A tryptophan, the only one in the target sequence, sits on a helix among the arginines, acidic residues and hydrophobic side chains that make up this binding site. The target is an Rrf2 family transcriptional regulator from Paraburkholderia, and the binder is a nanobody. All structures and binding outcomes here are computed, not measured.

Target: MRLTGFTKYGLLVLVYATVHRDELLTVNQISAAFGISRNHLTKIVHTLGRAGYLSTSRGRAGGLRLGRPAVLITVGEVVRTMEQDFDKAERFDTEHSTSATTAACGLRSTFWAATRAYFDVLDRCTLADLASDHGELTHLLIGRSVDHPPMRQSSS

Starting nanobody: QVQLQESGGGLVQAGGSLRLSCAASGTTSSSIGSGWYRQAPGKQREWVAGILGESIIAYADFVKGRFTISRDNAKNTVFLQMNSLKPEDTAVYYCNRLFRDLPFGPAPWGKGTQVTVSS

Co-folded model of the target and the binder:
Amino acid sequence: MRLTGFTKYGLLVLVYATVHRDELLTVNQISAAFGISRNHLTKIVHTLGRAGYLSTSRGRAGGLRLGRPAVLITVGEVVRTMEQDFDKAERFDTEHSTSATTAACGLRSTFWAATRAYFDVLDRCTLADLASDHGELTHLLIGRSVDHPPMRQSSS
Amino acid sequence: QVQLQESGGGLVQAGGSLRLSCAASGTTSSSIGSGWYRQAPGKQREWVAGILGESIIAYADFVKGRFTISRDNAKNTVFLQMNSLKPEDTAVYYCNRLFRDLPFGPAPWGKGTQVTVSS
């Protein structure tokens, strides 16, 4: 399975916000951290905000933060949100196939089962899990959260 | 196609209670996670409460112990018990649910259920 850049950066933005949960983040900080354009990032933030993964505020203390606890956000649900056409791109279209309908149904069923197994793995992984594995991700995100508490906040 | 239907809203005086329900159709699968959101006019949809897996439950800070999320897996339904309602709780309430057997894409948002709290 191959994720789009849009989805990959969406996940990275959410992990960054999880690692920096004590900060109110700006588009400029995140743009600089990932080396992506402000225009591209604005589209990502808009999608994540509409889906409820990010909260934005205006004014002097305005900025970005997670829209709900990281312990409740799975990687799988984010991928489903941002890859809305993923299913269509990976499925065999049988609507116009007259001679291969049975074989196309068998292939579709097999690929659907593989896709479900893919999401079974991702649905067990939360943003809190990714942030607690801070050796690699924290280093890549430039944030200094090596001393970050590894415990997930399941009661918040 | 999975469809969500919220119900149980209405007009209530401040200090009153309501119980919202979120039913799902178009799936027999168990829910991996569920949540409640609300949207007041001219505002963004904001998260209220959520369940993930069997035991992870969280609430937004503005709930302050007034709301309780729960589920009935046998009926494939999620609930939000809202007590001590305030006028600022006035909004359309939406559920969001993640099912194990969805191939791709989130379940579409339902129409929501209007909650109006009068002073």

Numbering is sequential along each chain and follows no antibody scheme. Each round mutates the working design, the best nanobody so far.

Problem 1. In CDR3, L98 rests against target E77 and R80, while F99 grazes R80. Is L98Q+F99L predicted to hold the target more firmly than the starting design?

Solution. Yes, far more firmly, and it becomes the working design. Q98 keeps the E77 contact, the backbone of binder R100 now hydrogen-bonds to target R80, and binder R45 bonds to the target's R50 backbone. The loop may settle better around R80, though neither mutation can be credited alone.

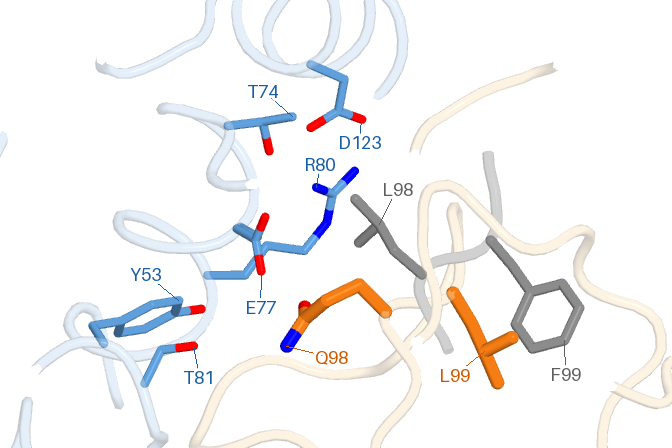
L98Q+F99L near target E77 and R80, with old side chains gray, new ones orange and target residues blue. Each close-up shows one of several predicted models, with close polar atoms joined by dashes; the discussion ignores those that don't recur across predictions.

Problem 2. In CDR2, G50 brushes target L72 and Y59 has no lasting contact; in CDR3, N96 brushes target R68. Is G50E+Y59P+N96D expected to increase affinity?

Solution. No, a large decrease is expected. No reliable bound arrangement emerges. Crowding at position 50 or backbone strain from proline could be responsible.

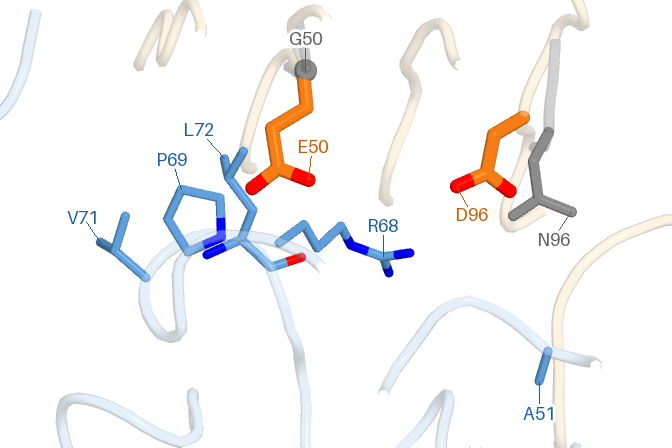
N96D+G50E overlaid on the earlier pose, near target R68 and L72.

Problem 3. CDR2's I56 lies against target V71 and L72. In CDR3, L102 has no stable partner and A107 skims target T81. How should I56F+L102F+A107L compare with the working design?

Solution. Predicted binding is comparable, so nothing is kept. F102 meets target R80, but F56 only grazes V71 and L72, and L107 makes no steady contact. Gains and losses may cancel.

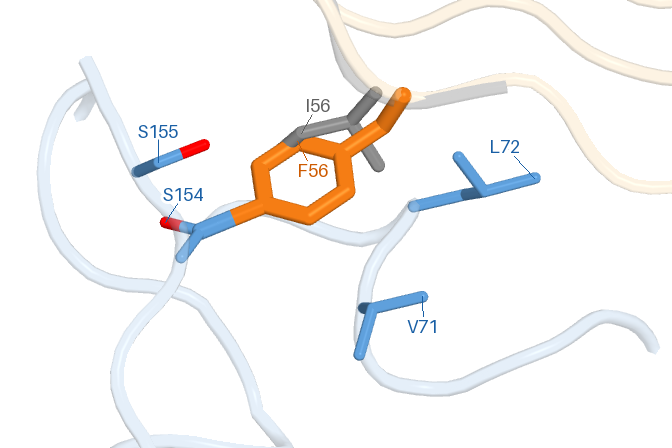
I56F beside target V71 and L72.

Problem 4. CDR2's I51 lightly touches target L72, as N96 does target R68. Does I51F+N96K impair predicted binding?

Solution. Yes, it does. K96 hydrogen-bonds to the target's A51 backbone, but binder R45 loses its bond and binder G105 loses a backbone-to-backbone bond with target R80. Those losses plausibly outweigh the gain.

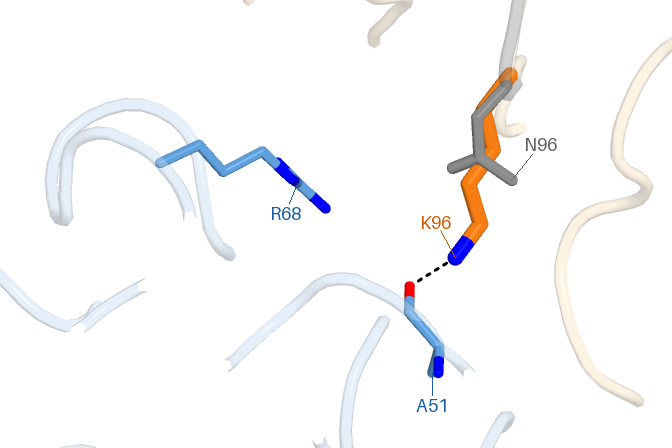
N96K beside target A51 and R68.

Problem 5. I51 grazes target L72, L102 lacks a steady contact, and CDR3's F104 nestles among target R80, F86, D87 and F119. Would I51L+L102I+F104Y leave the target more firmly bound?

Solution. No, the modelled hold is about as firm, and the working design stays. The I102 backbone bonds to R80, while Y104 retains close contact with only D87 and F119, perhaps an even trade.

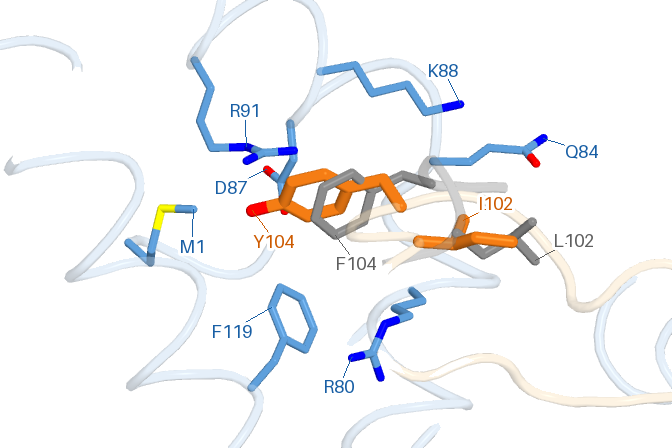
F104Y+L102I near target R80, D87 and F119.

Problem 6. In CDR3, L99 brushes target R80, R100 and G105 bond to it through their backbones, and R100 forms a salt bridge with target D120. Is L99E+R100E+G105Q expected to raise affinity?

Solution. No, a steep drop is expected. The binder shifts, losing the salt bridge and both bonds to R80, although E100's backbone bonds to target R116. Added negative charge near D120 and the loss of glycine's flexibility may both contribute.

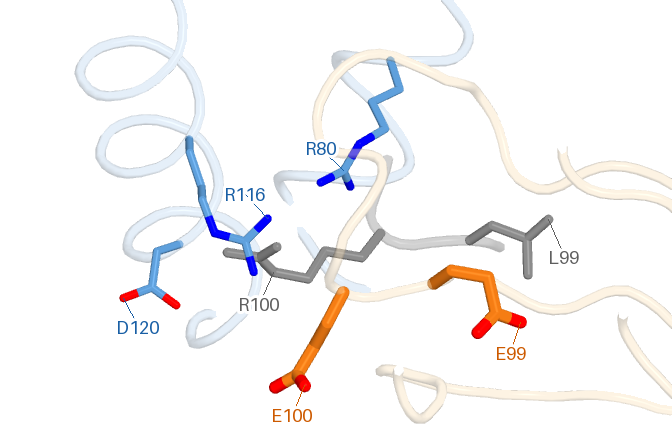
R100E+L99E near target R80, R116 and D120.

Problem 7. R100 links the binder to target R80 and D120. What binding outcome is expected from R100Q alone?

Solution. Binding is likely impaired relative to the working design. Q100 only grazes both partners. A neutral amide cannot form the salt bridge, which suggests that arginine's charge and reach are useful here.

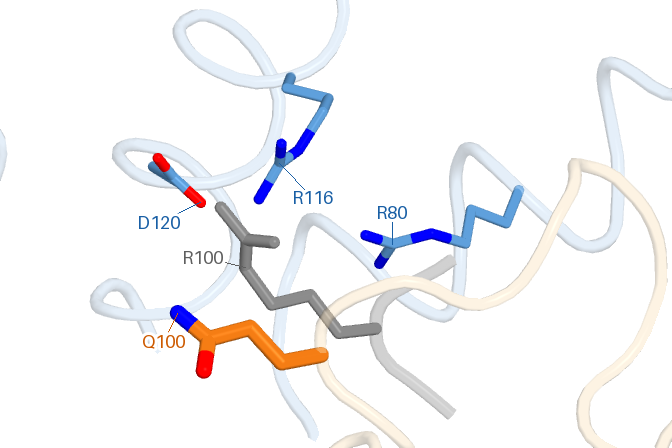
R100Q near target R80, R116 and D120.

Problem 8. G50 and N96 make glancing contact with target L72 and R68, respectively. Does G50K+N96I impair binding?

Solution. Yes, predicted binding is severely impaired, and the binder cannot be placed reliably. Both variants with a long, charged residue at position 50 fare badly, hinting at limited room, but both also change N96.

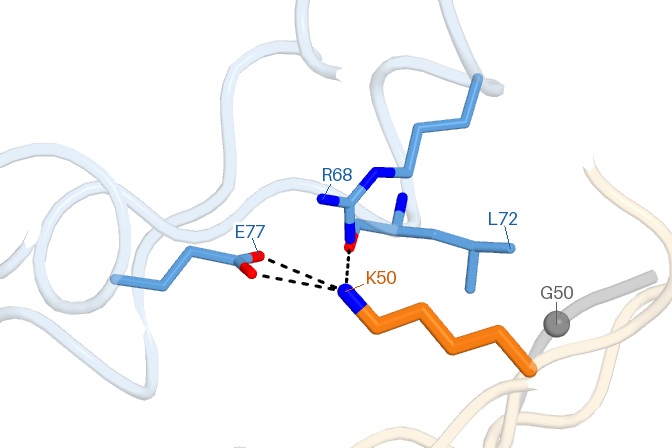
G50K near target R68, L72 and E77.

Problem 9. CDR3's P103 has no persistent contact in the working design. Does P103E leave the target more firmly bound?

Solution. Yes, a firmer hold is predicted, and P103E is carried forward. E103 itself only brushes target R80, but binder L102 now settles against target W112 and T115, and binder Y37 bonds to the target's G52 backbone. The hydrogen bonds gained in round 1 disappear. Removing proline's constraint may let the neighboring leucine reach the helix.

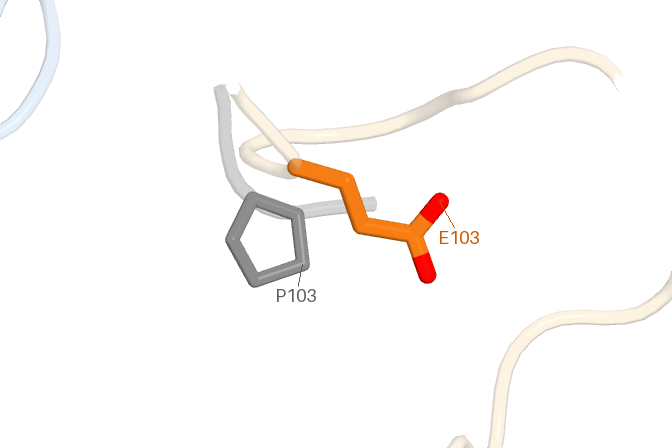
P103E, with no target residue close enough to be drawn.

Problem 10. R100 now lacks a steady partner, while G105 retains its backbone bond to target R80. Is R100K+G105A expected to increase affinity?

Solution. No, a large decrease is expected. K100 skims R80, A105 loses the backbone bond, and binder L102 leaves target T115. Even a methyl group may disfavor a loop shape that glycine allows, though the lysine could share the blame.

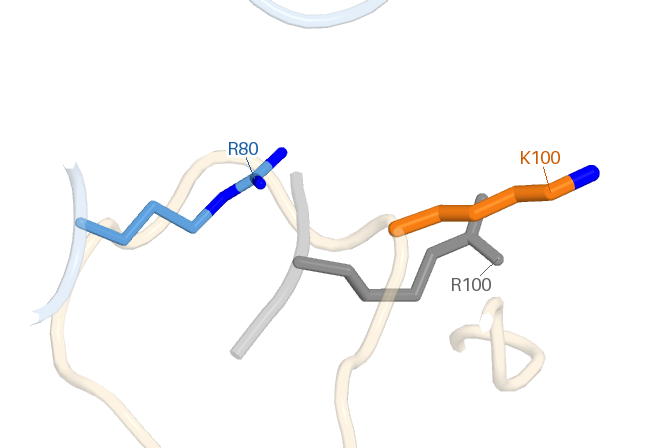
R100K beside target R80.

Problem 11. L99 grazes target R80, and L102 lies against target W112, T115 and R116. How is L99D+L102K expected to bind relative to the working design?

Solution. Binding is likely much impaired. K102 leaves that patch and only brushes target R80 and T81, while D99 still grazes R80. Lost hydrophobic packing probably costs more than new hydrogen bonds from binder Q98 and R100 return.

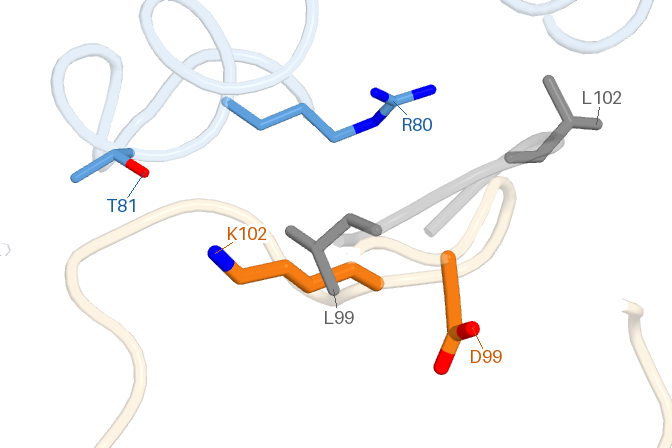
L102K+L99D near target R80 and T81, with the old binder overlaid on the new pose.

Problem 12. CDR2's A58 skims target P69 and L72, and G105 bonds to the target's R80 backbone. Does A58L+G105R impair binding?

Solution. Yes, computed binding is impaired. L58 fits closely against P69 and L72, and R105 forms a salt bridge with target D87. However, the backbone bond goes, and binder F104 leaves target R80 and F86. The new contacts apparently cannot repay that disturbance.

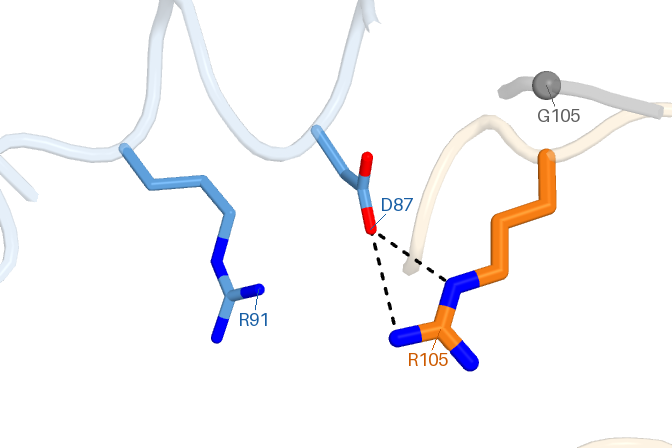
G105R near target D87 and R91, with the old binder overlaid on the new pose.

Problem 13. In CDR2, L52 rests on target L72 and T74, and I56 on target V71 and L72. Would L52Y+I56V hold the target more firmly?

Solution. No, the predicted hold is far weaker. Y52 keeps both partners and bonds to the target's D123 backbone, but V56 loses L72 and binder Q98 loses a hydrogen bond to T74. A bulkier residue beside a shorter one may fit this surface poorly.

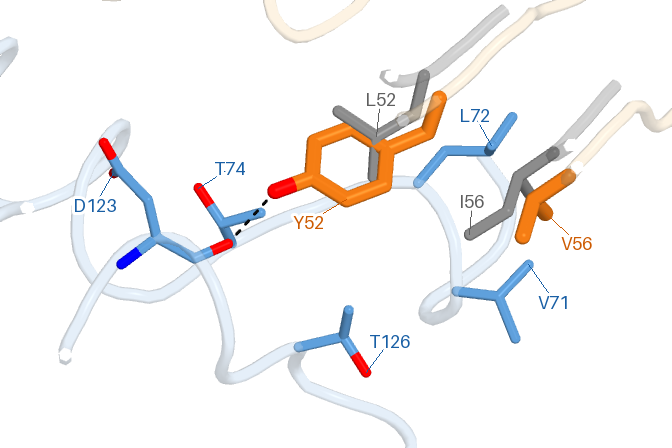
L52Y+I56V near target V71, L72, T74 and D123.

Problem 14. L99 brushes target R80, while L102 covers target W112, T115 and R116. Is L99E+L102W expected to raise affinity?

Solution. No, a large fall is expected. W102 contacts target F86, W112, T115 and F119, but binder F104 loses R80 and F86. The larger ring may displace F104. E99 is also suspect, since every variant with an acid there fares badly.

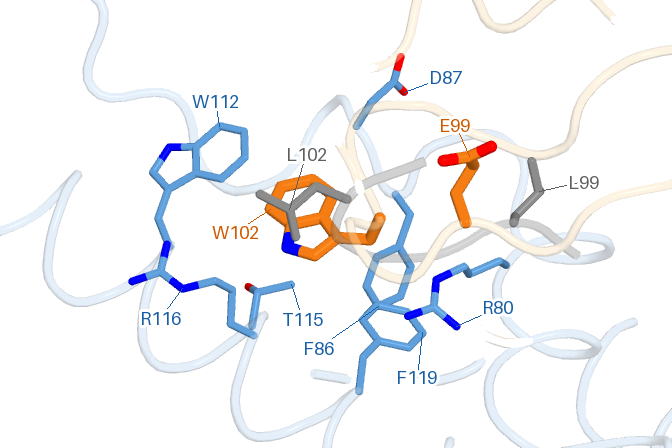
L102W+L99E near target R80, F86, W112 and F119.

Problem 15. In CDR3, N96 lightly touches target R68, as P106 does target T81. What is the expected binding outcome of N96Q+P106T?

Solution. Binding is likely impaired relative to the working design. Q96 gains hydrogen bonds to target R68 and E77, and T106 still grazes T81. These contacts do not explain the decline.

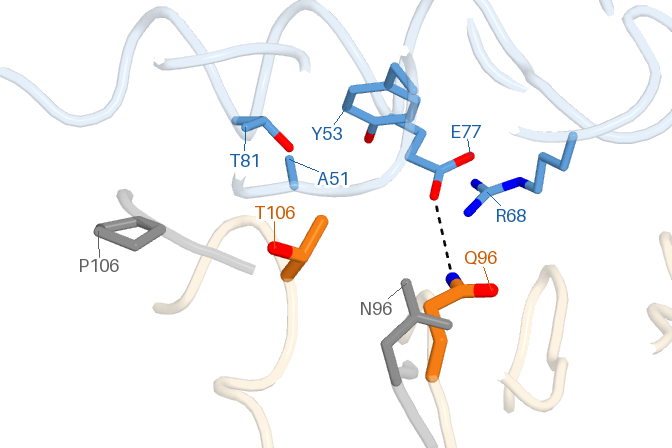
N96Q+P106T near target R68, E77 and T81.

Problem 16. CDR1's G33 has no stable contact, Q98 bonds to target T74 and rests on target E77, and L99 grazes target R80. Does G33R+Q98A+L99F impair binding?

Solution. No, predicted binding improves, and this becomes the working design. R33 forms a salt bridge with E77 and lies along target R68 despite their like charges. A98 still meets E77, the restored F99 grazes R80, and binder R45 bonds to the target's G49 backbone. The small alanine may make room for arginine.

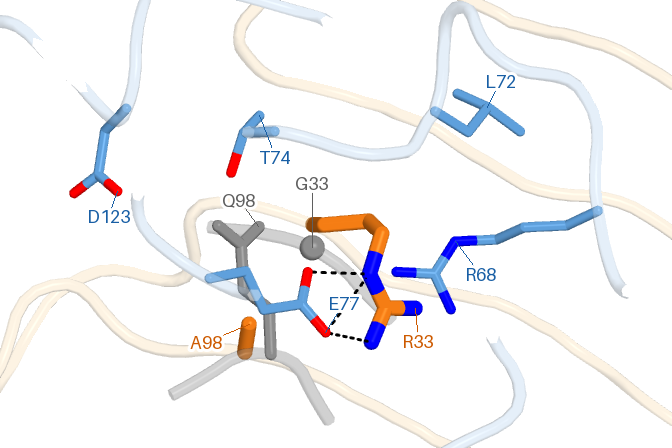
Q98A+G33R near target R68, T74 and E77.

Problem 17. R33 pairs with target E77 and leans on target R68. Does R33L leave the target more firmly bound?

Solution. No, the modelled hold is far weaker. L33 only skims target R68, L72 and E77. This single mutation suggests that the salt bridge and arginine's reach outweigh any repulsion from R68.

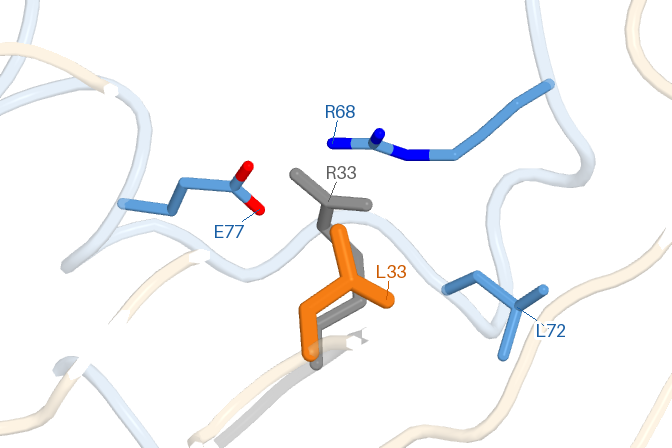
R33L near target R68, L72 and E77.

Problem 18. L52 now rests against target T74 alone. Is L52M expected to increase affinity?

Solution. No, essentially no change is expected, and L52 stays. M52 contacts both T74 and target L72, but one medium-sized hydrophobic side chain seems to serve about as well as the other.

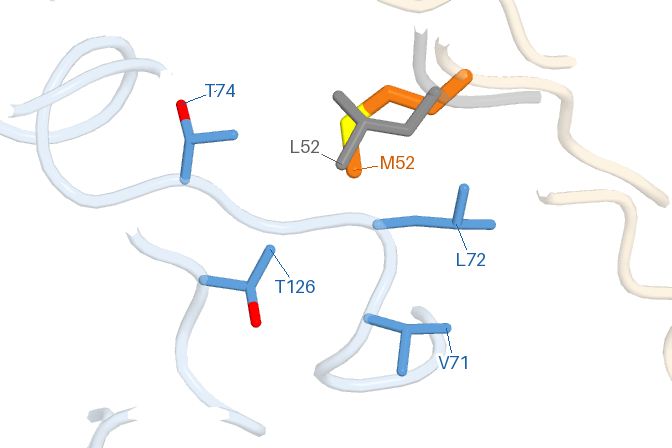
L52M beside target L72 and T74.

The best design overall comes from round 16. It differs from the start by G33R+L98A+P103E and is predicted to bind far better, with a confidently modelled interface.

Final nanobody: QVQLQESGGGLVQAGGSLRLSCAASGTTSSSIRSGWYRQAPGKQREWVAGILGESIIAYADFVKGRFTISRDNAKNTVFLQMNSLKPEDTAVYYCNRAFRDLEFGPAPWGKGTQVTVSS

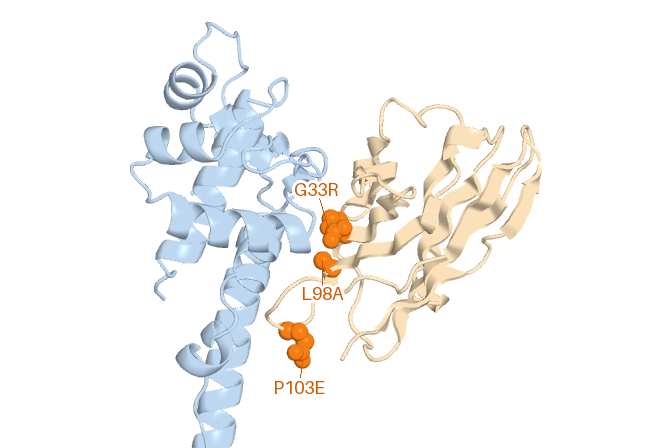
The final complex, with the target pale blue, the binder pale orange and side chains that differ from the start as orange spheres.

Against this target, the predictions favor arginine at binder position 33 to pair with target E77, perhaps helped by a small residue at 98, and arginine at 100 to reach target D120. In CDR3, they favor leucine at 102 against the target's W112 helix, glutamate over proline at 103, phenylalanine at 104 among target R80, F86 and F119, and glycine at 105 for the backbone bond to R80. Medium-sized hydrophobic residues at binder 52 and 56, together with framework W47, cover the target loop from R68 to T74, while framework Y37, R45 and W109 bond to the target's backbone.

The predictions disfavor leucine at binder 33 and glutamine at 100. Less certainly, because these mutations come only in combinations, they also disfavor long, charged residues at 50, acids at 99, lysine or tryptophan at 102, and replacing N96 or G105. Extra contacts seem to offer little when they unseat F104 or break the G105 backbone bond.